# Substitutions in an antibody Fv against a Rieske domain-containing protein

Target, from Pseudomonadota: MSDYQAAAPLDQITPGQVHAVAFAGHMIGLTLLADGSPRAFQSLCPHDKANLAGGRIEGCTLHCPRHFARFDLDDGAVSAGWRIDDLKIYPARISAGQVEVDAAAVRANPPEGRKTVWIMG

Starting Fv: VH: EVQLVESGGGLVQPGGSLRLSCAASGFTFSDYLMNWVRQAPGKGLEWVSYIYSDGSQKYYADSVKGRFTISRDNAKNSLYLQMNSLRAEDTAVYYCARFATYTIIGGKKVEGDYWGQGTLVTVSS VL: DIVMTQSPLSLPVTPGEPASISCRSSQSLLAAKILNLLDWYLQKPGQSPQLLIYLAKRRDSGVPDRFSGSGSGTDFTLKISRVEAEDVGVYYCMQTYTGSTFGQGTRLEIK

The two are predicted to dock like this:
């Protein structure tokens, strides 16, 4: 079941730039593509945890600022030649002047991953 | 299929109160910002209010601020409009509406708008 | 509230001829430098309104390409290149920048 919630007003978004926002208890990245389509994704690069707020967006492609891995903002697919996880992408949409994001998707696949809990016995 | 069904309209005297309901089905109601829109007989559309999907924020047209209160019960898939201090100019058909959104599900997508059939409110002495 | 002003309010048209409807907002509807938060609706006789154009210029699914939207900021236009009998009804612009506001409506009729 989805859970769309307002993540940021459109007036806080600059197309082609990554905006890190607090959402659903996590930090996520937001942007608008040149055609106005919203994208939401994990705020840290899967490779080395570089802050993707420093990344560059070209078309539908996010360029990591540190090691220049590229990610497809439709499905998170990493560019060829890299042996790292794909970028976590979250469903996003525009409603009433806001970017909305599916908070259930963020909780199910958090940007920082899930921790293994050891039971101390 | 998406359905929105308004109820609770009727005849009320000026200064009176009325509560409208909208029953939603065919979609995940709790995902959507919802609107009330009214149309006086023979006149144009007038937006009244909307409420965020979680009920956290509410917005009103100047003409109804302080008199109308929008609310929702996501467990019951229901939208409400409490109308107080009613005036003759509030006479209208009241529509429940879900406006269009842009959604990314495997690509770009626009979800269309949906409107109910409306419920008539008549404010007359 | 953002005021939306449409012109003309009444638009009689001969079938096959073009039609043009103007919408002006009391403030800019341009968000994020690239998105004009302005939609166009048609309410056909006896029906609920239906979306035609969103974000000033983008046609909704199934809307014929004879409908086009243009404009930015405060001034917007809906054009119908060749009016057909099925196009009869009342056309509204609506802003979604802050709350929502409809224009007064433009009644398109066949003469």
């Amino acid at each position: 079941m989805s859970d769309y919630q307002a993540a940021a007003p459109l007036d806080q978004i600059t197309p082609g730039q990554v905006h890190a926002v607090a959402f659903a208890g996590h930090m996520i990245g937001l942007t608008l593509l040149a055609d106005g389509s919203p994208r939401a994704f994990q705020s840290l690069c899967p490779h080395d945890k570089a802050n993707l707020a420093g990344g560059r967006i070209e078309g539908c492609t996010l360029h990591c600022p540190r090691h220049f891995a590229r990610f497809d903002l439709d499905d998170g697919a990493v560019s060829a030649g890299w042996r790292i996880d794909d970028l976590k992408i979250y469903p996003a949409r525009i409603s009433a002047g806001q970017v909305e994001v599916d908070a259930a998707a963020v909780r199910a696949n958090p940007p920082e991953g899930r921790k293994t809990v050891w039971i101390m016995g | 299929e998406v359905q929105l069904v308004e109820s609770g309209g009727g005849l009320v005297q000026p200064g009176g109160s009325l509560r409208l309901s909208c029953a939603a089905s065919g979609f995940t109601f709790s995902d959507y910002l919802m609107n009330w829109v009214r149309q006086a007989p023979g006149k144009g559309l007038e937006w009244v209010s909307y409420i965020y999907s979680d009920g956290s924020q509410k917005y009103y047209a100047d003409s109804v601020k302080g008199r109308f209160t929008i609310s929702r019960d996501n467990a019951k898939n229901s939208l409400y409009l409490q109308m107080n201090s009613l005036r003759a100019e509030d006479t209208a058909v009241y529509y429940c509406a879900r406006f269009a959104t842009y959604t990314i599900i495997g690509g770009k997508k626009v979800e269309g708008d949906y409107w109910g059939q409306g419920t008539l409110v008549t404010v007359s002495s | 509230d953002i005021v939306m002003t449409q012109s003309p309010l009444s638009l009689p048209v001969t079938p096959g001829e073009p039609a043009s409807i103007s919408c002006r907002s009391s403030q800019s509807l341009l968000a994020a430098k690239i998105l004009n938060l302005l939609d166009w609706y048609l309410q056909k006789p006896g029906q609920s309104p239906q979306l035609l154009i969103y974000l000033a210029k983008r046609r909704d699914s199934g809307v014929p390409d004879r409908f086009s939207g243009s404009g930015s900021g405060t001034d917007f236009t809906l054009k119908i290149s060749r009016v057909e009998a099925e196009d009869v009804g009342v056309y509204y612009c609506m802003q979604t920048y802050t709350g929502s506001t409809f224009g007064q409506g433009t009644r398109l009729e066949i003469k």

The site comprised the target's N-terminal stretch (Met1 to Ala6), the strand and turn from Ala92 to Gln98, and a patch around Leu10 and Gly36. Antibody residues are marked heavy or light and numbered sequentially along each chain; unmarked residues are the target's.

All structures and binding outcomes here were computational predictions, not experimental measurements. Each variant was compared with the parent sequence, the best design up to that point.

## Heavy Thr101Asp, light Leu35Val

Heavy Thr101 lay against Arg93, and light Leu35 against Leu10 and Gly36. The variant ranked far lower. It could not be docked reliably, so no contacts explained the loss.

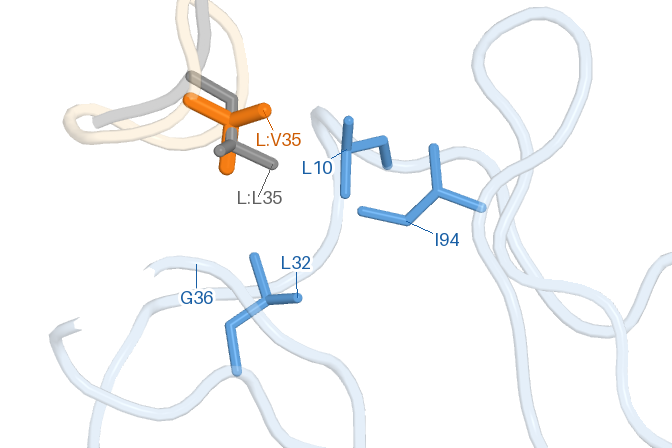
Light Leu35Val near Leu10, Leu32, Gly36 and Ile94, with the old side chain gray, the new one orange and target residues blue. Dashes in these pictures mark polar contacts in a single prediction; a bond that most other predictions lack is treated as absent in the text.

## Heavy Tyr32Phe, Ser53Asp, Tyr102Arg, Thr103Ser

Heavy Tyr32 rested on Arg93, which heavy Thr103 grazed. Heavy Ser53 hydrogen-bonded to the Tyr4 backbone, and heavy Tyr102 held Ile94 through packing and a backbone bond. The modelled interaction got much weaker.

Heavy Asp53 formed a salt bridge with Arg93 but approached the like-charged Glu100, while heavy Glu111 lost its own bridge to Arg93. Heavy Phe32 hardly reached Arg93, though heavy Ser103 packed there, and heavy Arg102 kept only the backbone bond. The new charge pair apparently could not repay these losses.

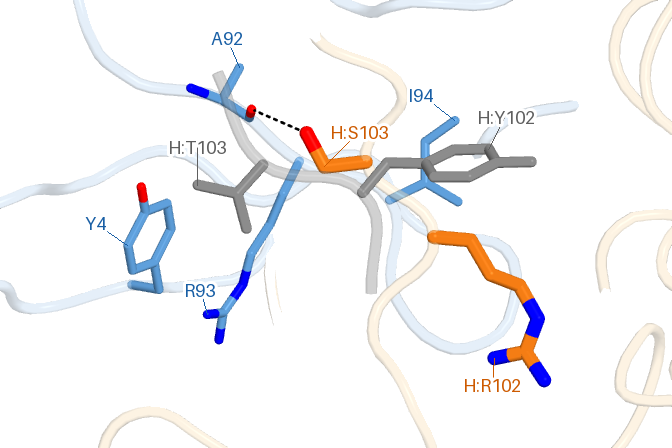
Heavy Tyr102Arg and Thr103Ser with Tyr4, Ala92, Arg93 and Ile94.

## Heavy Ile104Gly

Heavy Ile104, in CDR-H3, leaned on Pro38. Replacing it was predicted to stabilize the complex, and this became the parent sequence. The glycine only brushed Ser37 and Pro38, so the contacts did not explain the gain; extra backbone freedom may have helped the loop settle.

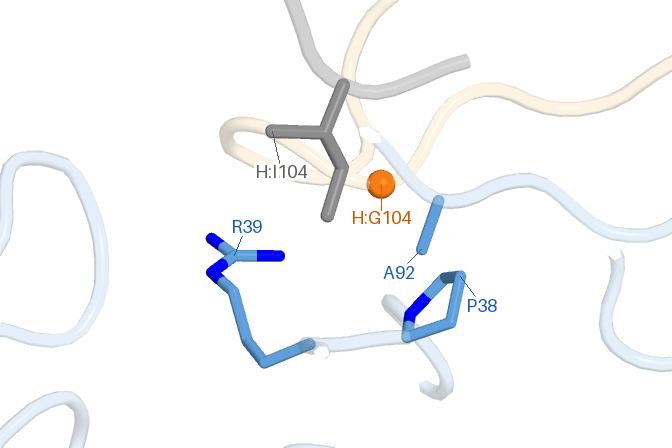
Heavy Ile104Gly beside Pro38, Arg39 and Ala92.

## Heavy Asp31Ser, Tyr52Phe; light Asp60Ala, Thr96Asn

Heavy Asp31 hydrogen-bonded to Ser2 and the backbones of Asp3, Tyr4 and Arg93. Heavy Tyr52 covered Ala6 and Gln98, bonding to the latter. Light Asp60 had no stable contact, and light Thr96 skimmed Ala96 and Gly97. The variant ranked higher, and all four substitutions were carried forward.

Heavy Ser31 kept those bonds and added the Ser2 backbone, heavy Phe52 packed without the Gln98 bond, and light Asn96 settled against Ala96. Light Ala60 stayed clear. Removing an acid near Asp3 plausibly helped, though no substitution was isolated.

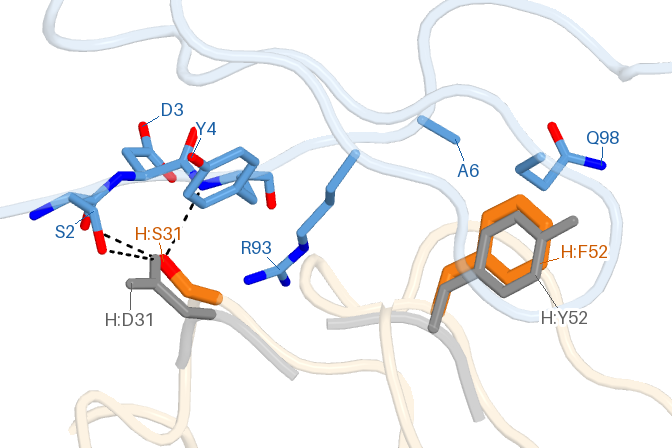
Heavy Asp31Ser and Tyr52Phe with Ser2, Asp3, Tyr4, Ala6, Arg93 and Gln98.

## Heavy Ser31Asp, Tyr102Gln, Thr103Ile; light Leu35Tyr

Heavy Ser31 bound the N-terminal stretch, heavy Tyr102 held Ile94, heavy Thr103 now pressed on Arg93, and light Leu35 covered Leu10 and Gly36. A large predicted loss followed.

Light Tyr35 added a bond to the Gly36 backbone, but heavy Asp31 sat near Asp3. Heavy Ile103 took over the Ile94 contacts from position 102, suggesting that the loop had slipped, and Arg93 lost heavy Tyr32 and Glu111. Repulsion and slippage could both have contributed.

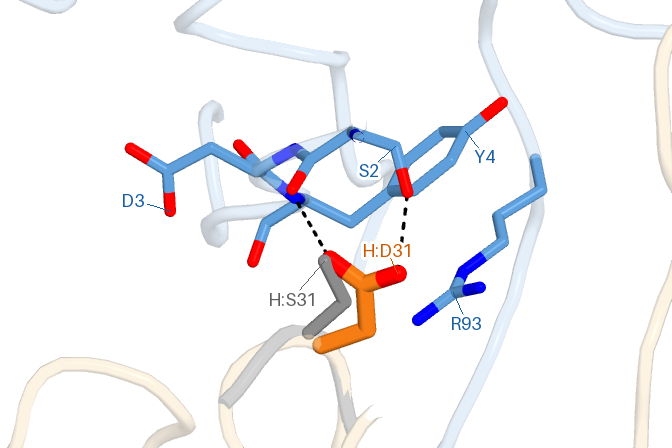
Heavy Ser31Asp with Ser2, Asp3, Tyr4 and Arg93.

## Heavy Ser30Tyr, Ser53Phe, Asp54Thr; light Leu37Met

Heavy Ser30 grazed Asp3 through Gln5, heavy Ser53 bonded to Tyr4 and Gln5, heavy Asp54 touched Gln5, and light Leu37 met Leu10. This combination was predicted to destabilize the complex greatly.

Heavy Tyr30 packed on Asp3 and heavy Phe53 on Gln5, Ala6 and Glu100; heavy Thr54 disengaged, while light Met37 retained Leu10. Heavy Ser31 lost much of its hold, so the rings may have crowded the N-terminal stretch.

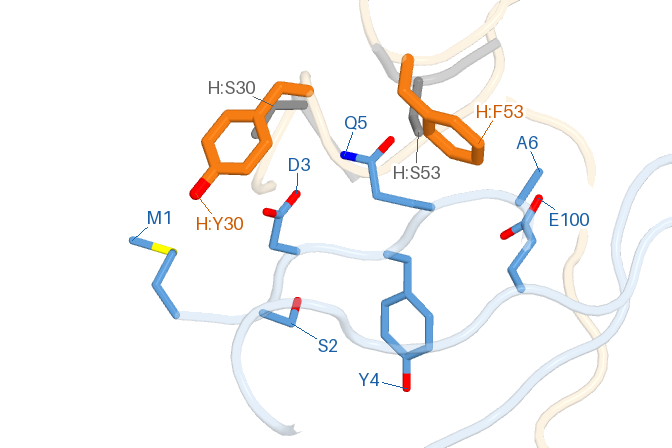
Heavy Ser53Phe and Ser30Tyr with Met1 through Ala6 and Glu100.

## Heavy Gly106His

Heavy Gly106 had no lasting target contact. The ranking was essentially unchanged, and the parent sequence stayed. Histidine found no steady partner either, which probably explained the tolerance.

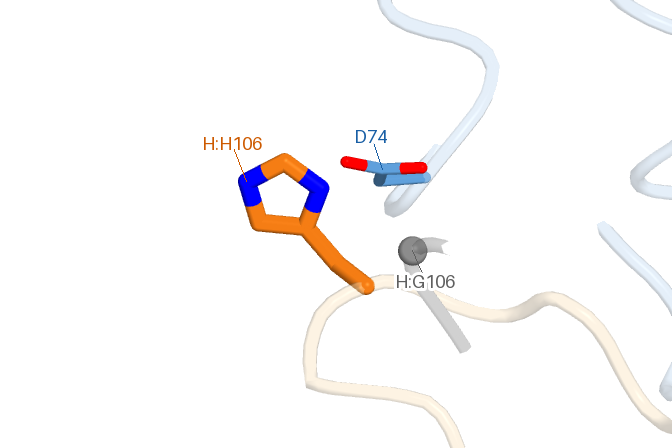
Heavy Gly106His near Asp74, with the old binder laid onto the new pose.

## Heavy Ser31Asp, Phe52Tyr, Gly104Ile; light Asn96Thr

Heavy Ser31 engaged Ser2 through Tyr4, heavy Phe52 covered Ala6 and Gln98, heavy Gly104 skirted Pro38, and light Asn96 met Ala96. Restoring their starting residues made the modelled interaction far weaker.

Heavy Tyr52 regained its Gln98 bond, but heavy Asp31 again neighbored Asp3, and heavy Ile104 and light Thr96 made only glancing contact. Light Ala60 remained, so it seemed unable to sustain the earlier gains alone.

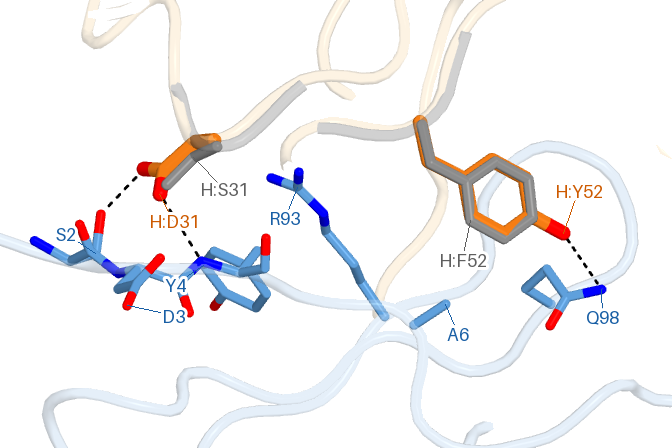
Heavy Ser31Asp and Phe52Tyr with Ser2, Asp3, Tyr4, Ala6, Arg93 and Gln98.

## Heavy Ser30Arg, Thr103Gly

Heavy Ser30 was at the fringe of Asp3 through Gln5, and heavy Thr103 lay on Arg93. The pair gave a predicted gain and entered the parent sequence.

Heavy Arg30 bonded to the Ser2 backbone, and its positive charge may have suited nearby Asp3. Heavy Gly103 gave up the packing, but heavy Gly104 now made a backbone bond with Ala92. Consecutive glycines perhaps let the loop fit the strand better.

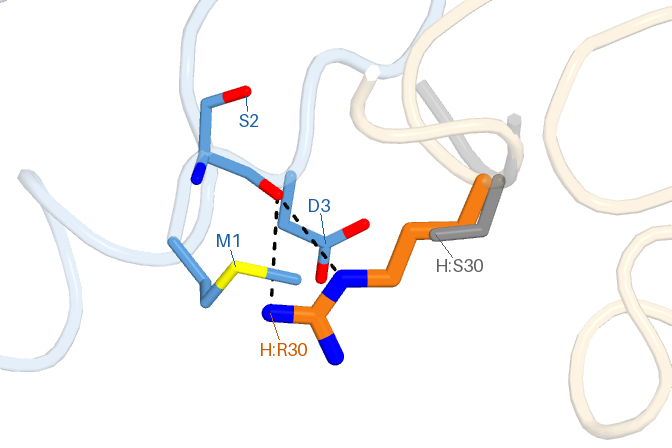
Heavy Ser30Arg with Met1, Ser2 and Asp3.

## Heavy Ser53His, Gly104Tyr; light Leu37Thr, Asn96Gln

Heavy Ser53 and Gly104 bonded to the Tyr4 and Ala92 backbones, respectively; light Leu37 touched Leu10, and light Asn96 touched Ala96. The variant ranked lower.

Contacts nevertheless appeared: heavy His53 bonded to Glu100, heavy Tyr104 reached Arg39 and Asp74, light Gln96 made a backbone bond with Gly97, and heavy Arg30 paired with Asp3. Losing the Tyr4 bond, and light Thr37's poor reach to Leu10, may have outweighed them.

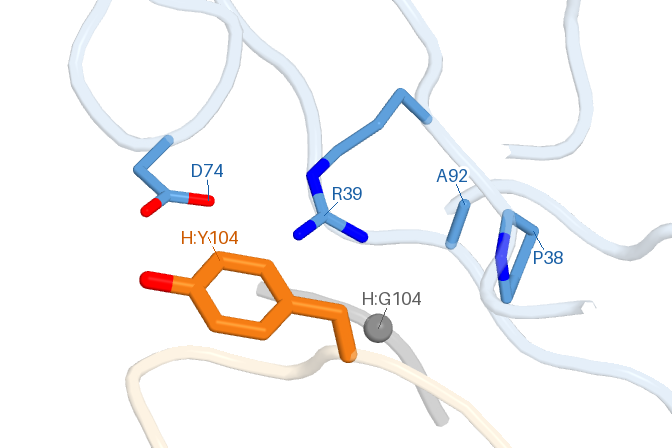
Heavy Gly104Tyr with Pro38, Arg39, Asp74 and Ala92.

## Heavy Ser31Asn, Tyr32Glu, Phe52Ser; light Leu35Tyr

Heavy Ser31 bound the N-terminal stretch, heavy Tyr32 flanked Arg93, heavy Phe52 covered Ala6 and Gln98, and light Leu35 met Leu10 and Gly36. The predicted loss was large. No trustworthy binding geometry emerged, so blaming the removal of two aromatic rings remained a guess.

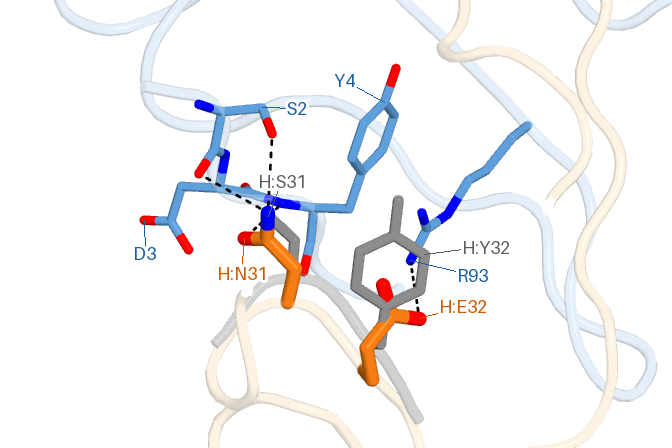
Heavy Ser31Asn and Tyr32Glu with Ser2, Asp3, Tyr4 and Arg93.

## Heavy Ser31Asn, light Leu37Tyr

Heavy Ser31 bonded along the backbone from Ser2 to Tyr4, and light Leu37 rested on Leu10. Together the substitutions ranked far lower.

Heavy Asn31 missed the Ser2 and Asp3 backbones, light Tyr37 extended to Ile94, and the heavy Glu111 bridge to Arg93 disappeared. Since asparagine is neutral, size may have mattered at heavy 31 as well as charge, although the tyrosine could have been responsible.

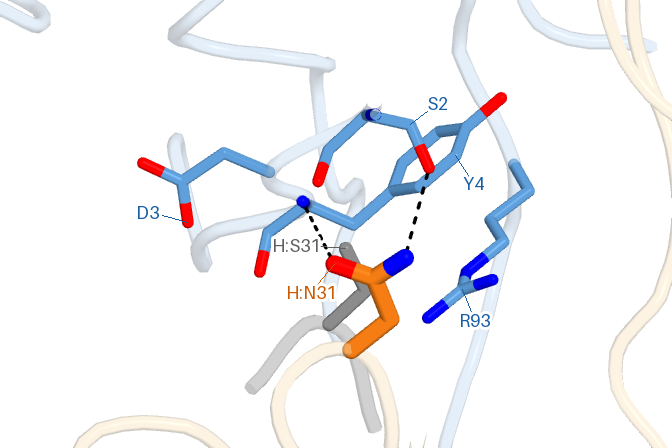
Heavy Ser31Asn with Ser2, Asp3, Tyr4 and Arg93.

## Heavy Leu33Glu, Tyr50Val, Phe52Trp, Asp54Thr

Heavy Leu33 and Tyr50 both packed against Ala96, heavy Phe52 covered Ala6 and Gln98, and heavy Asp54 now only brushed Gln5. The modelled interaction weakened sharply.

Heavy Trp52 kept its packing and heavy Thr54 met Gln5, but heavy Val50 fell short of the target. Heavy Glu33 bonded to Ser95 while approaching Glu100, and heavy Glu111 again lost Arg93. Trading nonpolar cover for a repelled acid was a likely cost.

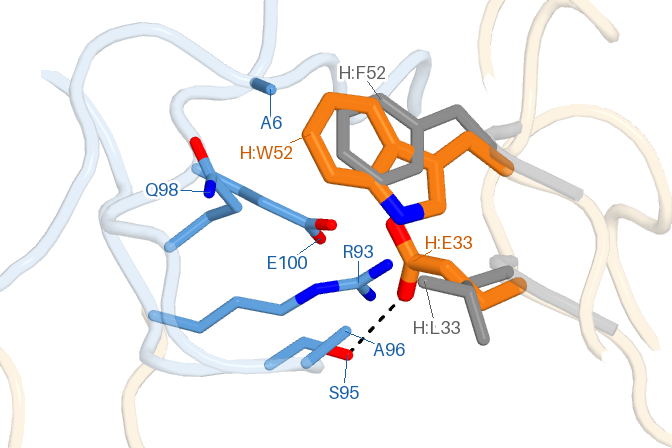
Heavy Leu33Glu and Phe52Trp with Ala6, Arg93, Ser95, Ala96, Gln98 and Glu100.

## Heavy Phe52Tyr, Gly103Ile, Gly104Val; light Asn96Thr

Heavy Phe52 lay over Ala6 and Gln98, heavy Gly103 grazed Arg93, heavy Gly104 bonded to Ala92, and light Asn96 met Ala96. The set was predicted to destabilize the complex.

Heavy Tyr52 bonded to Gln98, heavy Ile103 packed on Arg93, and heavy Val104 on Ser37 and Pro38, keeping the Ala92 bond. Light Thr96 loosened from Ala96. The contacts explained little; branched side chains may have strained the loop.

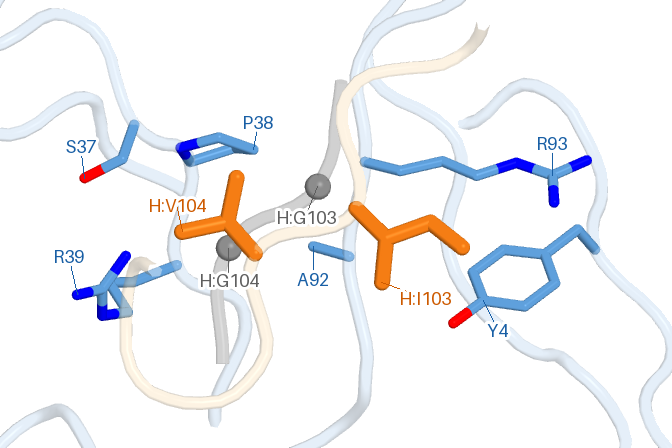
Heavy Gly104Val and Gly103Ile with Tyr4, Ser37, Pro38, Arg39, Ala92 and Arg93.

## The resulting design

The best design carried heavy Ser30Arg, Asp31Ser, Tyr52Phe, Thr103Gly and Ile104Gly, plus light Asp60Ala and Thr96Asn. It ranked far higher than the start, with a confidently modelled interface.

Final Fv: VH: EVQLVESGGGLVQPGGSLRLSCAASGFTFRSYLMNWVRQAPGKGLEWVSYIFSDGSQKYYADSVKGRFTISRDNAKNSLYLQMNSLRAEDTAVYYCARFATYGGIGGKKVEGDYWGQGTLVTVSS VL: DIVMTQSPLSLPVTPGEPASISCRSSQSLLAAKILNLLDWYLQKPGQSPQLLIYLAKRRASGVPDRFSGSGSGTDFTLKISRVEAEDVGVYYCMQNYTGSTFGQGTRLEIK

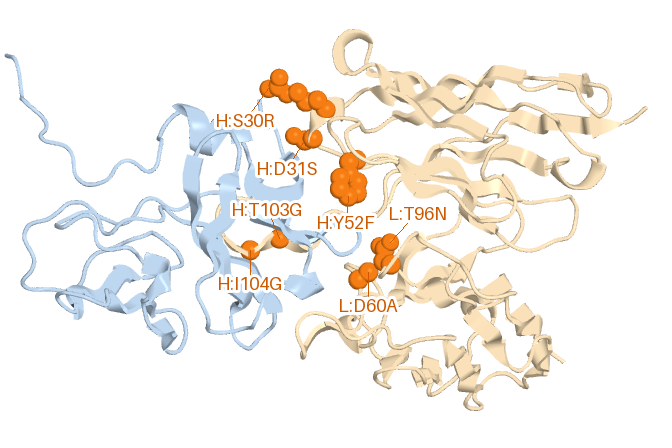
The final complex, with the target pale blue, the binder pale orange and side chains differing from the start as orange spheres.

## What the predictions favored

Most substitutions came in groups, so these preferences are largely inferred. Along the N-terminal stretch, the predictions favored small hydroxyl side chains at heavy 31 and 53, with arginine at heavy 30. Around Arg93, they favored heavy Tyr32 and Thr101 for packing and heavy Glu111 for a salt bridge; every variant seen to lose that bridge ranked far lower.

In CDR-H3, they favored heavy Tyr102 against Ile94 and glycines at heavy 103 and 104, with heavy Ile105 reaching Arg39, Asp74 and Ile89. Ala96 suited heavy Leu33 and Tyr50 plus light Asn96, Ala6 suited heavy Phe52, and Leu10 suited light Leu35 and Leu37.

They disfavored acids near Asp3 or Glu100, bulk at heavy 53 or 104, and added contacts that displaced existing backbone hydrogen bonds.